Student: One lysine on this target sits opposite three antibody aspartates at once. The target is an archaeal methyl-accepting chemotaxis protein, possibly a single domain, and the binder is an Fv.

Target: MNEIRKNEKLTPEERARVLSRLHSLLYWVGVLIPEEELIDDQRIPLRDVVYDFTSKEEPTDDEVRGALALAHLLEEKAKVLEEKLQTEELTRLKARKLYEEIAGLLRAVADLRHSKSQDFEIKAKALMSKVDDERRWLEFIEKIKR

Starting design: VH: EVQLQQSGPELVKPGASVKMSCKASGYTFTLYNMHWVKQKPGQGLEWIGYIDPSDGDIKYNEKFKGKATLTSDKSSSTAYMELSSLTSEDSAVYYCARHLAGGYWGQGTLVTVSA VL: DIVMTQSPATLSVTPGDRVSLSCRASQSITKLIHWYRQKSHESPRLLIKYASTLMSGIPSRFSGSGSGSDFTLSINSVEPEDVGVYYCQNLYQGIWTFGSGTKLEIK

The predicted pose of the binder on its target:
């Protein structure tokens, strides 16, 4: 996109298309997980964290719980960013950057929640509903900062 | 707990300027736009504009261009508004408000313009 | 600019009454509307976001409806604490405009 078109305001039609594409899971393929992401004033090396978790053949129960806690925080941030995409006056460049961040976060959420079987993922999600996600988040953050 | 703490009341003379602050706590300051709203005594609400603290982008209501100047400081999580060339029409309570995810408002800053 | 027209300007009611406050936008704003109540000498308090989503801590007697350009705030059974001025707010594309308000009074 040339410089002039990048700085143009997002039209209502373009906004509708961007939001529609964001809600389609098929269009997330190929979107990069952000290299770094700011969560609760902490810079997280999100891409590495997600890749390290998803590369494990047999993650521990604690690792699964930590991944699900992170997924929850990313999903909550993605909801805030989507609200921004829906409601704010944006240039085309800002809208694209916002879309790519949201899609990358949702991709990370999907990867962190995905297990080698769908049944395991459902069981892990049910387990996390019984646990203090914020305390787990803090513990997970301390582990990855090292 | 999200909080927006505004600076105290100002008594100023016509023609002067005033700068007020809105200190945010309990959330990631740069994730949300900060809006400013004017309310004259006994009257309705009037939007002034917003600032995006992440990159400094600003949108003004056309009525307030040249009257209001919005700034922010990421390191102190504080948004500022300066009003210039004050007249009696600028006497009002001024609110800061966070857009998105909760509708949080500061307590307001009373500005009284008096000779 | 999108104009938000509120009606009625003043509503005098008896506790227990069911009331409806109207807000009409000059063009479609989809569901990008908030409702606030402002009590005397207080900041506005968000009651309902995005036309119909009730905020945490707001009594369930409050509800919102509408889409496009016609919106309604309803109070199923008015309580004395509900006295104040109610504002609707357009949020379409980051530009805020407020209605002139509806003053709710108890007879």
């Amino acid at each position: 996109m040339n410089e002039i078109r990048k700085n143009e305001k997002l039209t209502p039609e373009e906004r509708a298309r961007v939001l529609s594409r964001l809600h389609s899971l098929l269009y997330w393929v190929g979107v990069l997980i952000p290299e770094e992401e700011l969560i609760d004033d902490q810079r997280i090396p999100l891409r590495d964290v997600v890749y390290d978790f998803t590369s494990k053949e047999e993650p521990t129960d604690d690792e699964v719980r930590g991944a699900l806690a992170l997924a929850h925080l990313l999903e909550e941030k993605a909801k805030v960013l989507e609200e921004k995409l829906q409601t704010e006056e944006l240039t085309r460049l800002k809208a694209r950057k916002l879309y790519e961040e949201i899609a990358g976060l949702l991709r990370a959420v999907a990867d962190l929640r995905h297990s080698k079987s769908q049944d395991f993922e459902i069981k892990a999600k049910a387990l996390m509903s019984k646990v203090d996600d914020e305390r787990r988040w803090l513990e997970f953050i301390e582990k990855i900062k090292r | 707990e999200v909080q927006l703490q505004q600076s105290g009341p100002e008594l100023v003379k016509p023609g002067a300027s005033v700068k007020m602050s809105c200190k945010a706590s309990g959330y990631t300051f740069t994730l949300y736009n900060m809006h400013w709203v004017k309310q004259k005594p006994g009257q309705g609400l009037e939007w002034i504009g917003y600032i995006d603290p992440s990159d400094g982008d600003i949108k003004y209501n056309e009525k307030f261009k040249g009257k209001a100047t919005l700034t922010s400081d990421k390191s102190s999580s504080t948004a500022y508004m300066e009003l210039s060339s004050l007249t009696s029409e600028d006497s009002a309570v001024y609110y800061c408000a966070r857009h998105l995810a909760g509708g949080y408002w500061g307590q307001g800053t009373l500005v009284t313009v008096s000779a | 600019d999108i104009v938000m027209t509120q009606s009625p300007a003043t509503l005098s009611v008896t506790p227990g009454d069911r009331v409806s406050l109207s807000c009409r936008a000059s063009q479609s704003i989809t569901k990008l509307i908030h409702w606030y109540r402002q009590k005397s000498h207080e900041s506005p308090r968000l009651l309902i976001k995005y036309a119909s989503t009730l905020m945490s801590g707001i009594p369930s007697r409050f509800s919102g409806s509408g889409s496009g350009s016609d919106f309604t705030l309803s109070i199923n059974s008015v309580e004395p604490e509900d006295v104040g001025v109610y504002y609707c707010q357009n949020l379409y594309q980051g530009i805020w405009t407020f209605g002139s308000g509806t003053k709710l009074e108890i007879k």

How do they meet?

Tutor: Numbering runs sequentially along each chain; HC and LC mark the binder's heavy and light chains, and unmarked residues are the target's. Your lysine, K94, forms salt bridges with HC D52, D55 and D57. HC L31 lies against helical K77, V80 and L81, while LC CDR3 hydrogen-bonds to the backbone at T87 and E89. Structures and outcomes alike are computed, with no assay behind them.

Student: Each trial builds on the best so far, the working design. How does predicted affinity change with HC D57->Y/I58->T/H99->L/A101->G?

Tutor: Predicted affinity falls. HC Y57 gives up a salt bridge to K94, a likely cost, and LC Q93 loses its backbone bond to E89. HC G101 keeps the backbone bond to E83, while HC T58 and L99 make no steady contact.

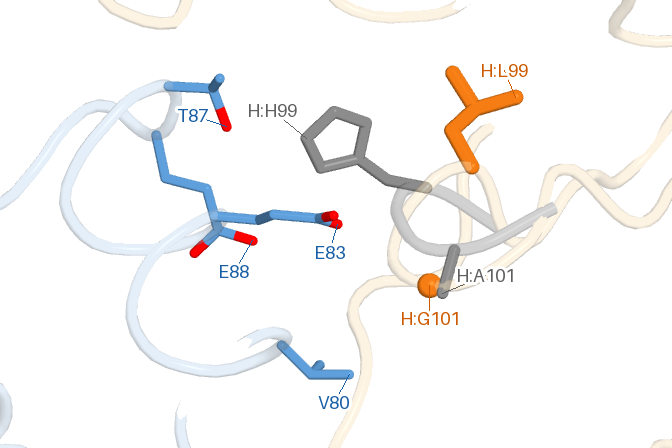
HC A101->G/H99->L near V80, E83, T87 and E88, with old side chains gray, new ones orange and target residues blue. Only one of the repeated predictions is pictured each time, with dashes for its possible hydrogen bonds; a bond that most other predictions lack is treated as absent in the text.

Student: How would you classify HC T28->I/Y50->I/L100->F with LC G94->T?

Tutor: Strongly affinity-reducing in the prediction, with no reliable pose. HC L100 originally rests against E83 and K84, and LC G94 bonds to T87's backbone. Larger residues may crowd either spot.

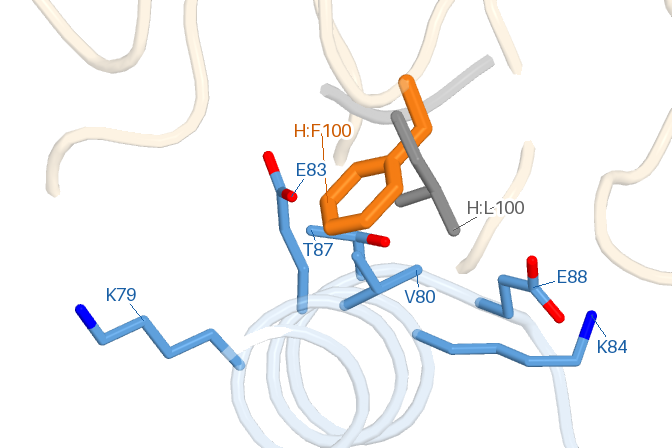
HC L100->F overlaid on the earlier pose, near E83 and K84.

Student: What is your estimate for HC K59->P/L100->K?

Tutor: It weakens binding greatly, by this estimate, and the docking becomes uncertain. Proline cannot replace HC K59's salt bridge to E89, and HC K100 could put positive charge beside K84.

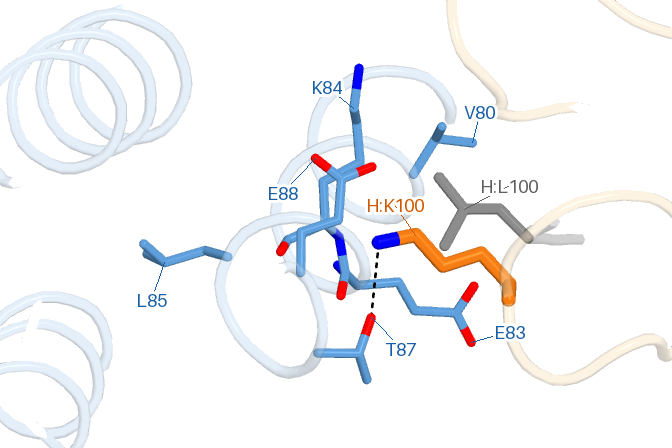
HC L100->K near V80, E83 and K84.

Student: Does HC N33->T/A101->S with LC Y92->S/Q93->N make a weaker binder?

Tutor: No, a stronger one is predicted, and it becomes the working design. HC T33 hydrogen-bonds to both K84 and E88, where asparagine reached only E88. HC S101 adds a bond to E83. LC N93 gains one to R15, keeps the T87 backbone bond and now packs against E89; LC S92 only grazes T87. Short polar groups seem to suit this charged surface, though no single replacement can take the credit.

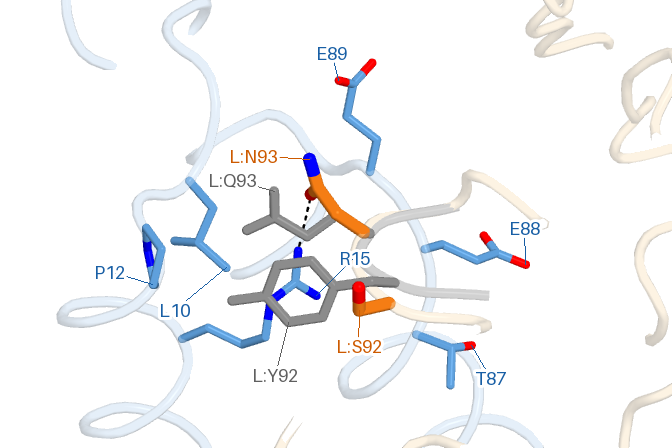
LC Q93->N/Y92->S near R15, T87 and E89.

Student: How does HC D52->K with LC S92->A compare with the working design?

Tutor: It is expected to bind far more weakly, without a dependable pose. HC D52 bridges K84 and K94 in the working design, so lysine probably turns attraction into repulsion, despite nearby E88. LC S92 has little contact to lose.

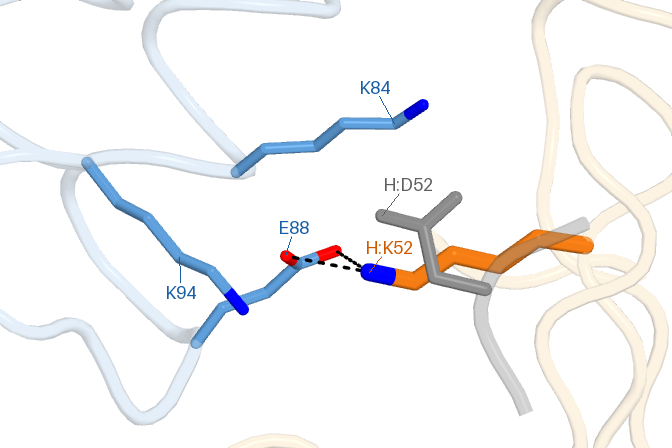
HC D52->K near K84, E88 and K94.

Student: What change follows HC D52->Y/D55->Q?

Tutor: Predicted affinity falls sharply, and no convincing complex emerges. Both replacements are neutral, removing two of the three carboxylates around K94.

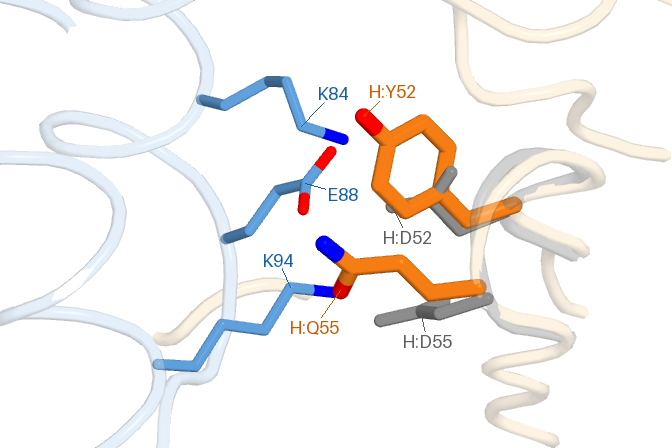
HC D52->Y/D55->Q overlaid on the earlier pose, near K84, E88 and K94.

Student: Which class fits HC T33->L with LC L91->D?

Tutor: Strongly affinity-reducing, as modelled, with placement unresolved. Leucine lacks the hydroxyl that bonds to K84 and E88, and aspartate puts charge where LC L91 packs against T87. Either could be responsible.

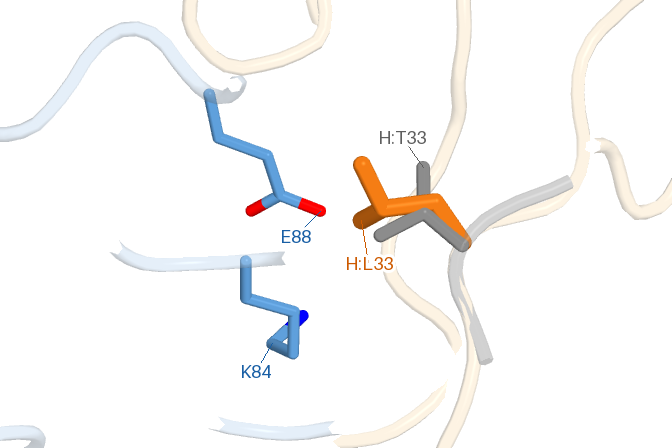
HC T33->L overlaid on the earlier pose, near K84 and E88.

Student: Does HC T33->H/D55->N/D57->T/S101->N strengthen, weaken or preserve binding?

Tutor: It weakens it greatly, by this estimate, leaving no trustworthy pose. Two charges facing K94 disappear, and bigger side chains replace the hydroxyls serving K84, E88 and E83. Polarity alone seems insufficient.

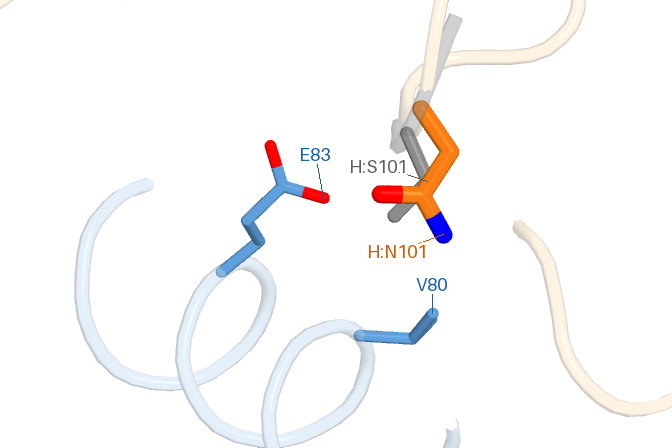
HC S101->N overlaid on the earlier pose, near V80 and E83.

Student: Is the binder weaker with HC D55->Y/D57->E/S101->H and LC Y50->T?

Tutor: Yes, much weaker in the prediction, with uncertain docking. HC E57 retains its charge, but HC Y55 cannot form a salt bridge to K94. Both side chains that hydrogen-bond to E83, HC S101 and LC Y50, also change.

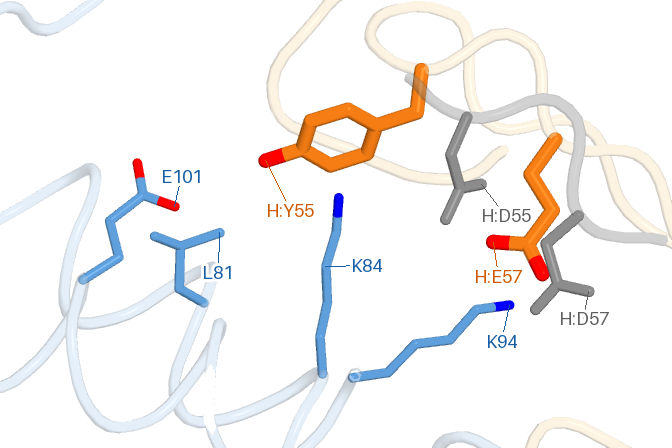
HC D57->E/D55->Y near K84 and K94.

Student: How does HC D57->L with LC L32->H/L91->F/G94->S bind by comparison?

Tutor: Far more weakly, as computed. All three new LC residues contact T87, and LC S94 keeps the backbone bond. But HC L57 merely brushes K94, and HC K59 stops packing against E89. The missing salt bridge is a plausible cause.

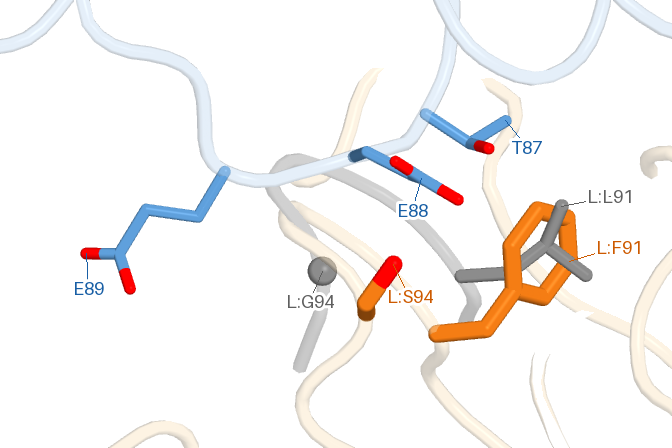
LC G94->S/L91->F near T87, E88 and E89.

Student: What happens with HC L100->T and LC K31->N?

Tutor: Predicted affinity rises, and this becomes the working design. HC T100 only skims E83, where leucine packed against E83 and K84, and LC position 31 has no steady contact before or after. These contacts do not explain the gain.

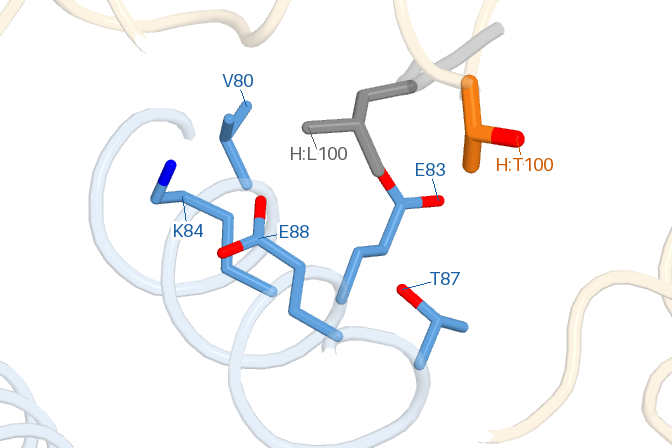
HC L100->T near V80, E83 and K84.

Student: How do you classify HC Y50->V/D55->E with LC L32->D/G94->A?

Tutor: Strongly affinity-reducing by prediction, with no settled pose. HC Y50 and LC L32 make only glancing contacts beforehand. Glutamate lengthens a partner of K94, and alanine adds a methyl at the T87 backbone contact, so geometry may be at fault.

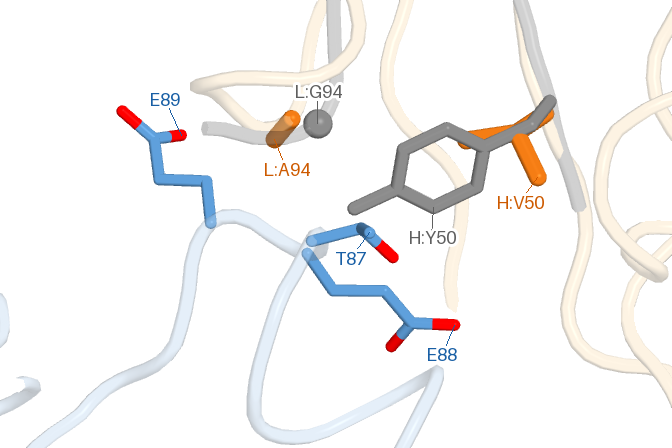
LC G94->A and HC Y50->V overlaid on the earlier pose, near T87, E88 and E89.

Student: What do you estimate for HC L31->V/Y32->I/D52->Q with LC Y50->R?

Tutor: It weakens binding greatly, by this estimate, and the antibody docks differently. HC V31 meets I44 and L70, HC I32 grazes Q42, HC Q52 bonds to R43's backbone, and LC R50 pairs with D40 and E76. These apparently fail to replace the old contacts with V80, E83, K84 and K94.

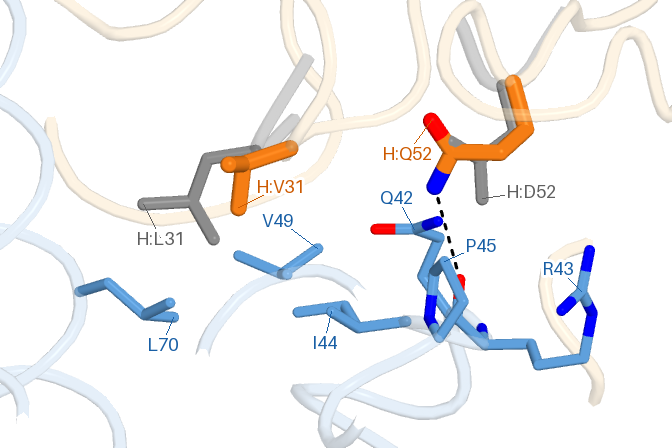
HC L31->V/D52->Q, with the old binder overlaid on the new pose, near R43, I44 and L70.

Student: Does HC S54->E with LC T30->D weaken the binder?

Tutor: No, predicted binding is about unchanged, so the working design stays. Neither position steadily touches the target, and the added charges find no partner.

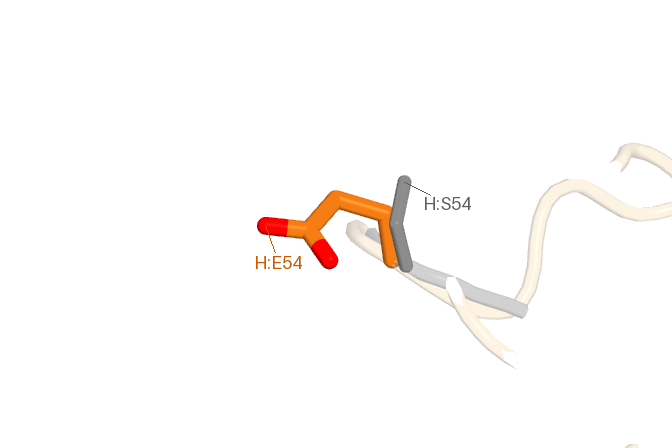
HC S54->E, with no target residue close enough to draw.

Student: How does HC S54->E with LC I33->L compare?

Tutor: It is modelled to bind much as the working design does. HC E54 again goes unpaired, despite neighboring the aspartates at K94, and LC position 33 stays out of contact.

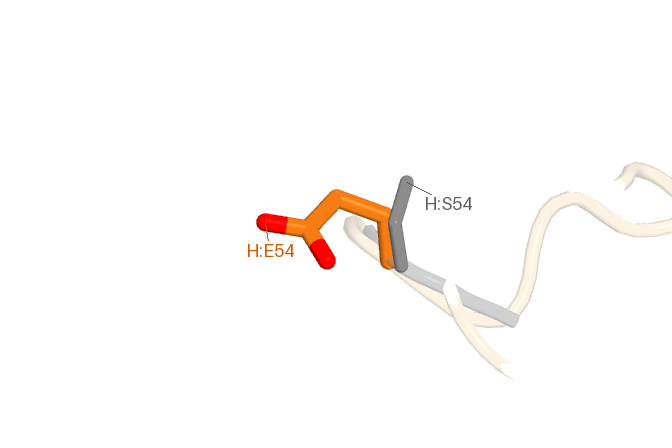
HC S54->E, with no target residue in drawing range.

Student: What change comes with LC T30->D/I33->L?

Tutor: Predicted affinity holds roughly steady, and neither replacement is kept. Both lie off the interface. HC H99 loses its packing against T87, at little apparent cost.

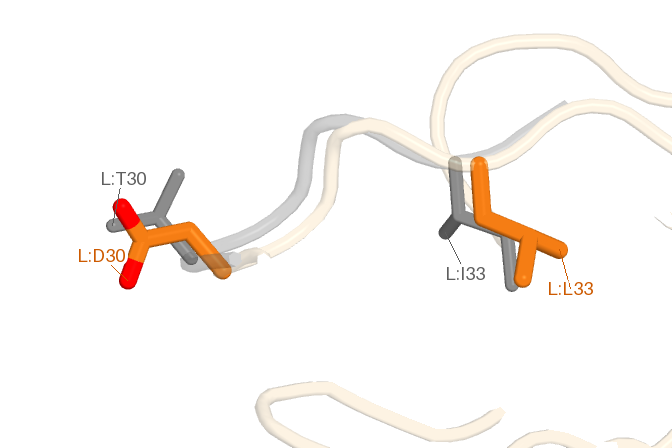
LC T30->D/I33->L, with no target residue near enough to show.

Student: Which class fits HC T30->W/Y32->F/D55->N with LC G94->R?

Tutor: Strongly affinity-reducing, as computed, with no credible pose. HC N55 removes a charge facing K94, and LC R94 adds bulk at the T87 backbone contact. HC positions 30 and 32, previously grazing L38 and packing against V80, could also contribute.

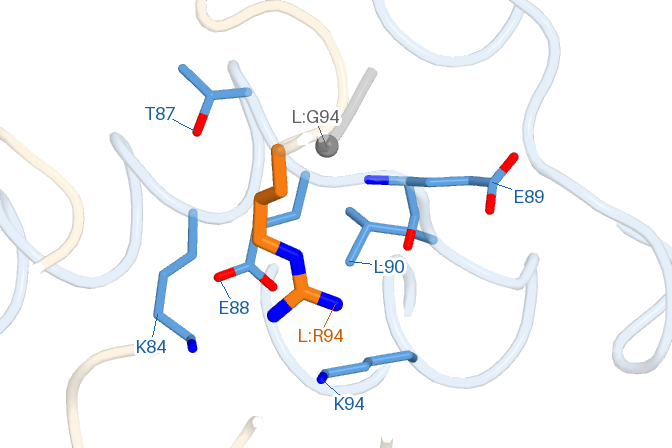
LC G94->R overlaid on the earlier pose, near T87, E88 and E89.

Student: Which design is best overall?

Tutor: The one carrying HC N33->T/L100->T/A101->S and LC K31->N/Y92->S/Q93->N. It is predicted to bind better than the start, with moderate confidence in its interface.

Final design: VH: EVQLQQSGPELVKPGASVKMSCKASGYTFTLYTMHWVKQKPGQGLEWIGYIDPSDGDIKYNEKFKGKATLTSDKSSSTAYMELSSLTSEDSAVYYCARHTSGGYWGQGTLVTVSA VL: DIVMTQSPATLSVTPGDRVSLSCRASQSITNLIHWYRQKSHESPRLLIKYASTLMSGIPSRFSGSGSGSDFTLSINSVEPEDVGVYYCQNLSNGIWTFGSGTKLEIK

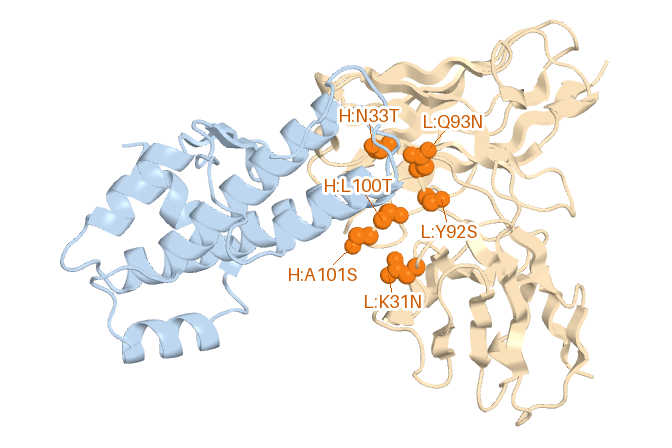
The final complex, target pale blue and binder pale orange, with side chains that differ from the start as orange spheres.

Student: What does this target want from a binder?

Tutor: The predictions favor aspartates at HC 52, 55 and 57 around K94, with HC K59 opposite E89. They favor small polar residues at HC 33, 100 and 101 by E83, K84 and E88, and LC N93 reaching R15. The best design also keeps HC L31 and Y32 against V80, LC Y50 bonded to E83, and LC L91, LC G94 and HC H99 at T87.

The predictions argue against neutralizing or reversing the aspartates, or adding bulk at HC 33, 100 and 101 or LC 94. Those warnings are inferences, because replacements always come in groups. Extra negative charge outside the contacts, at HC 54 or LC 30, brings no predicted gain.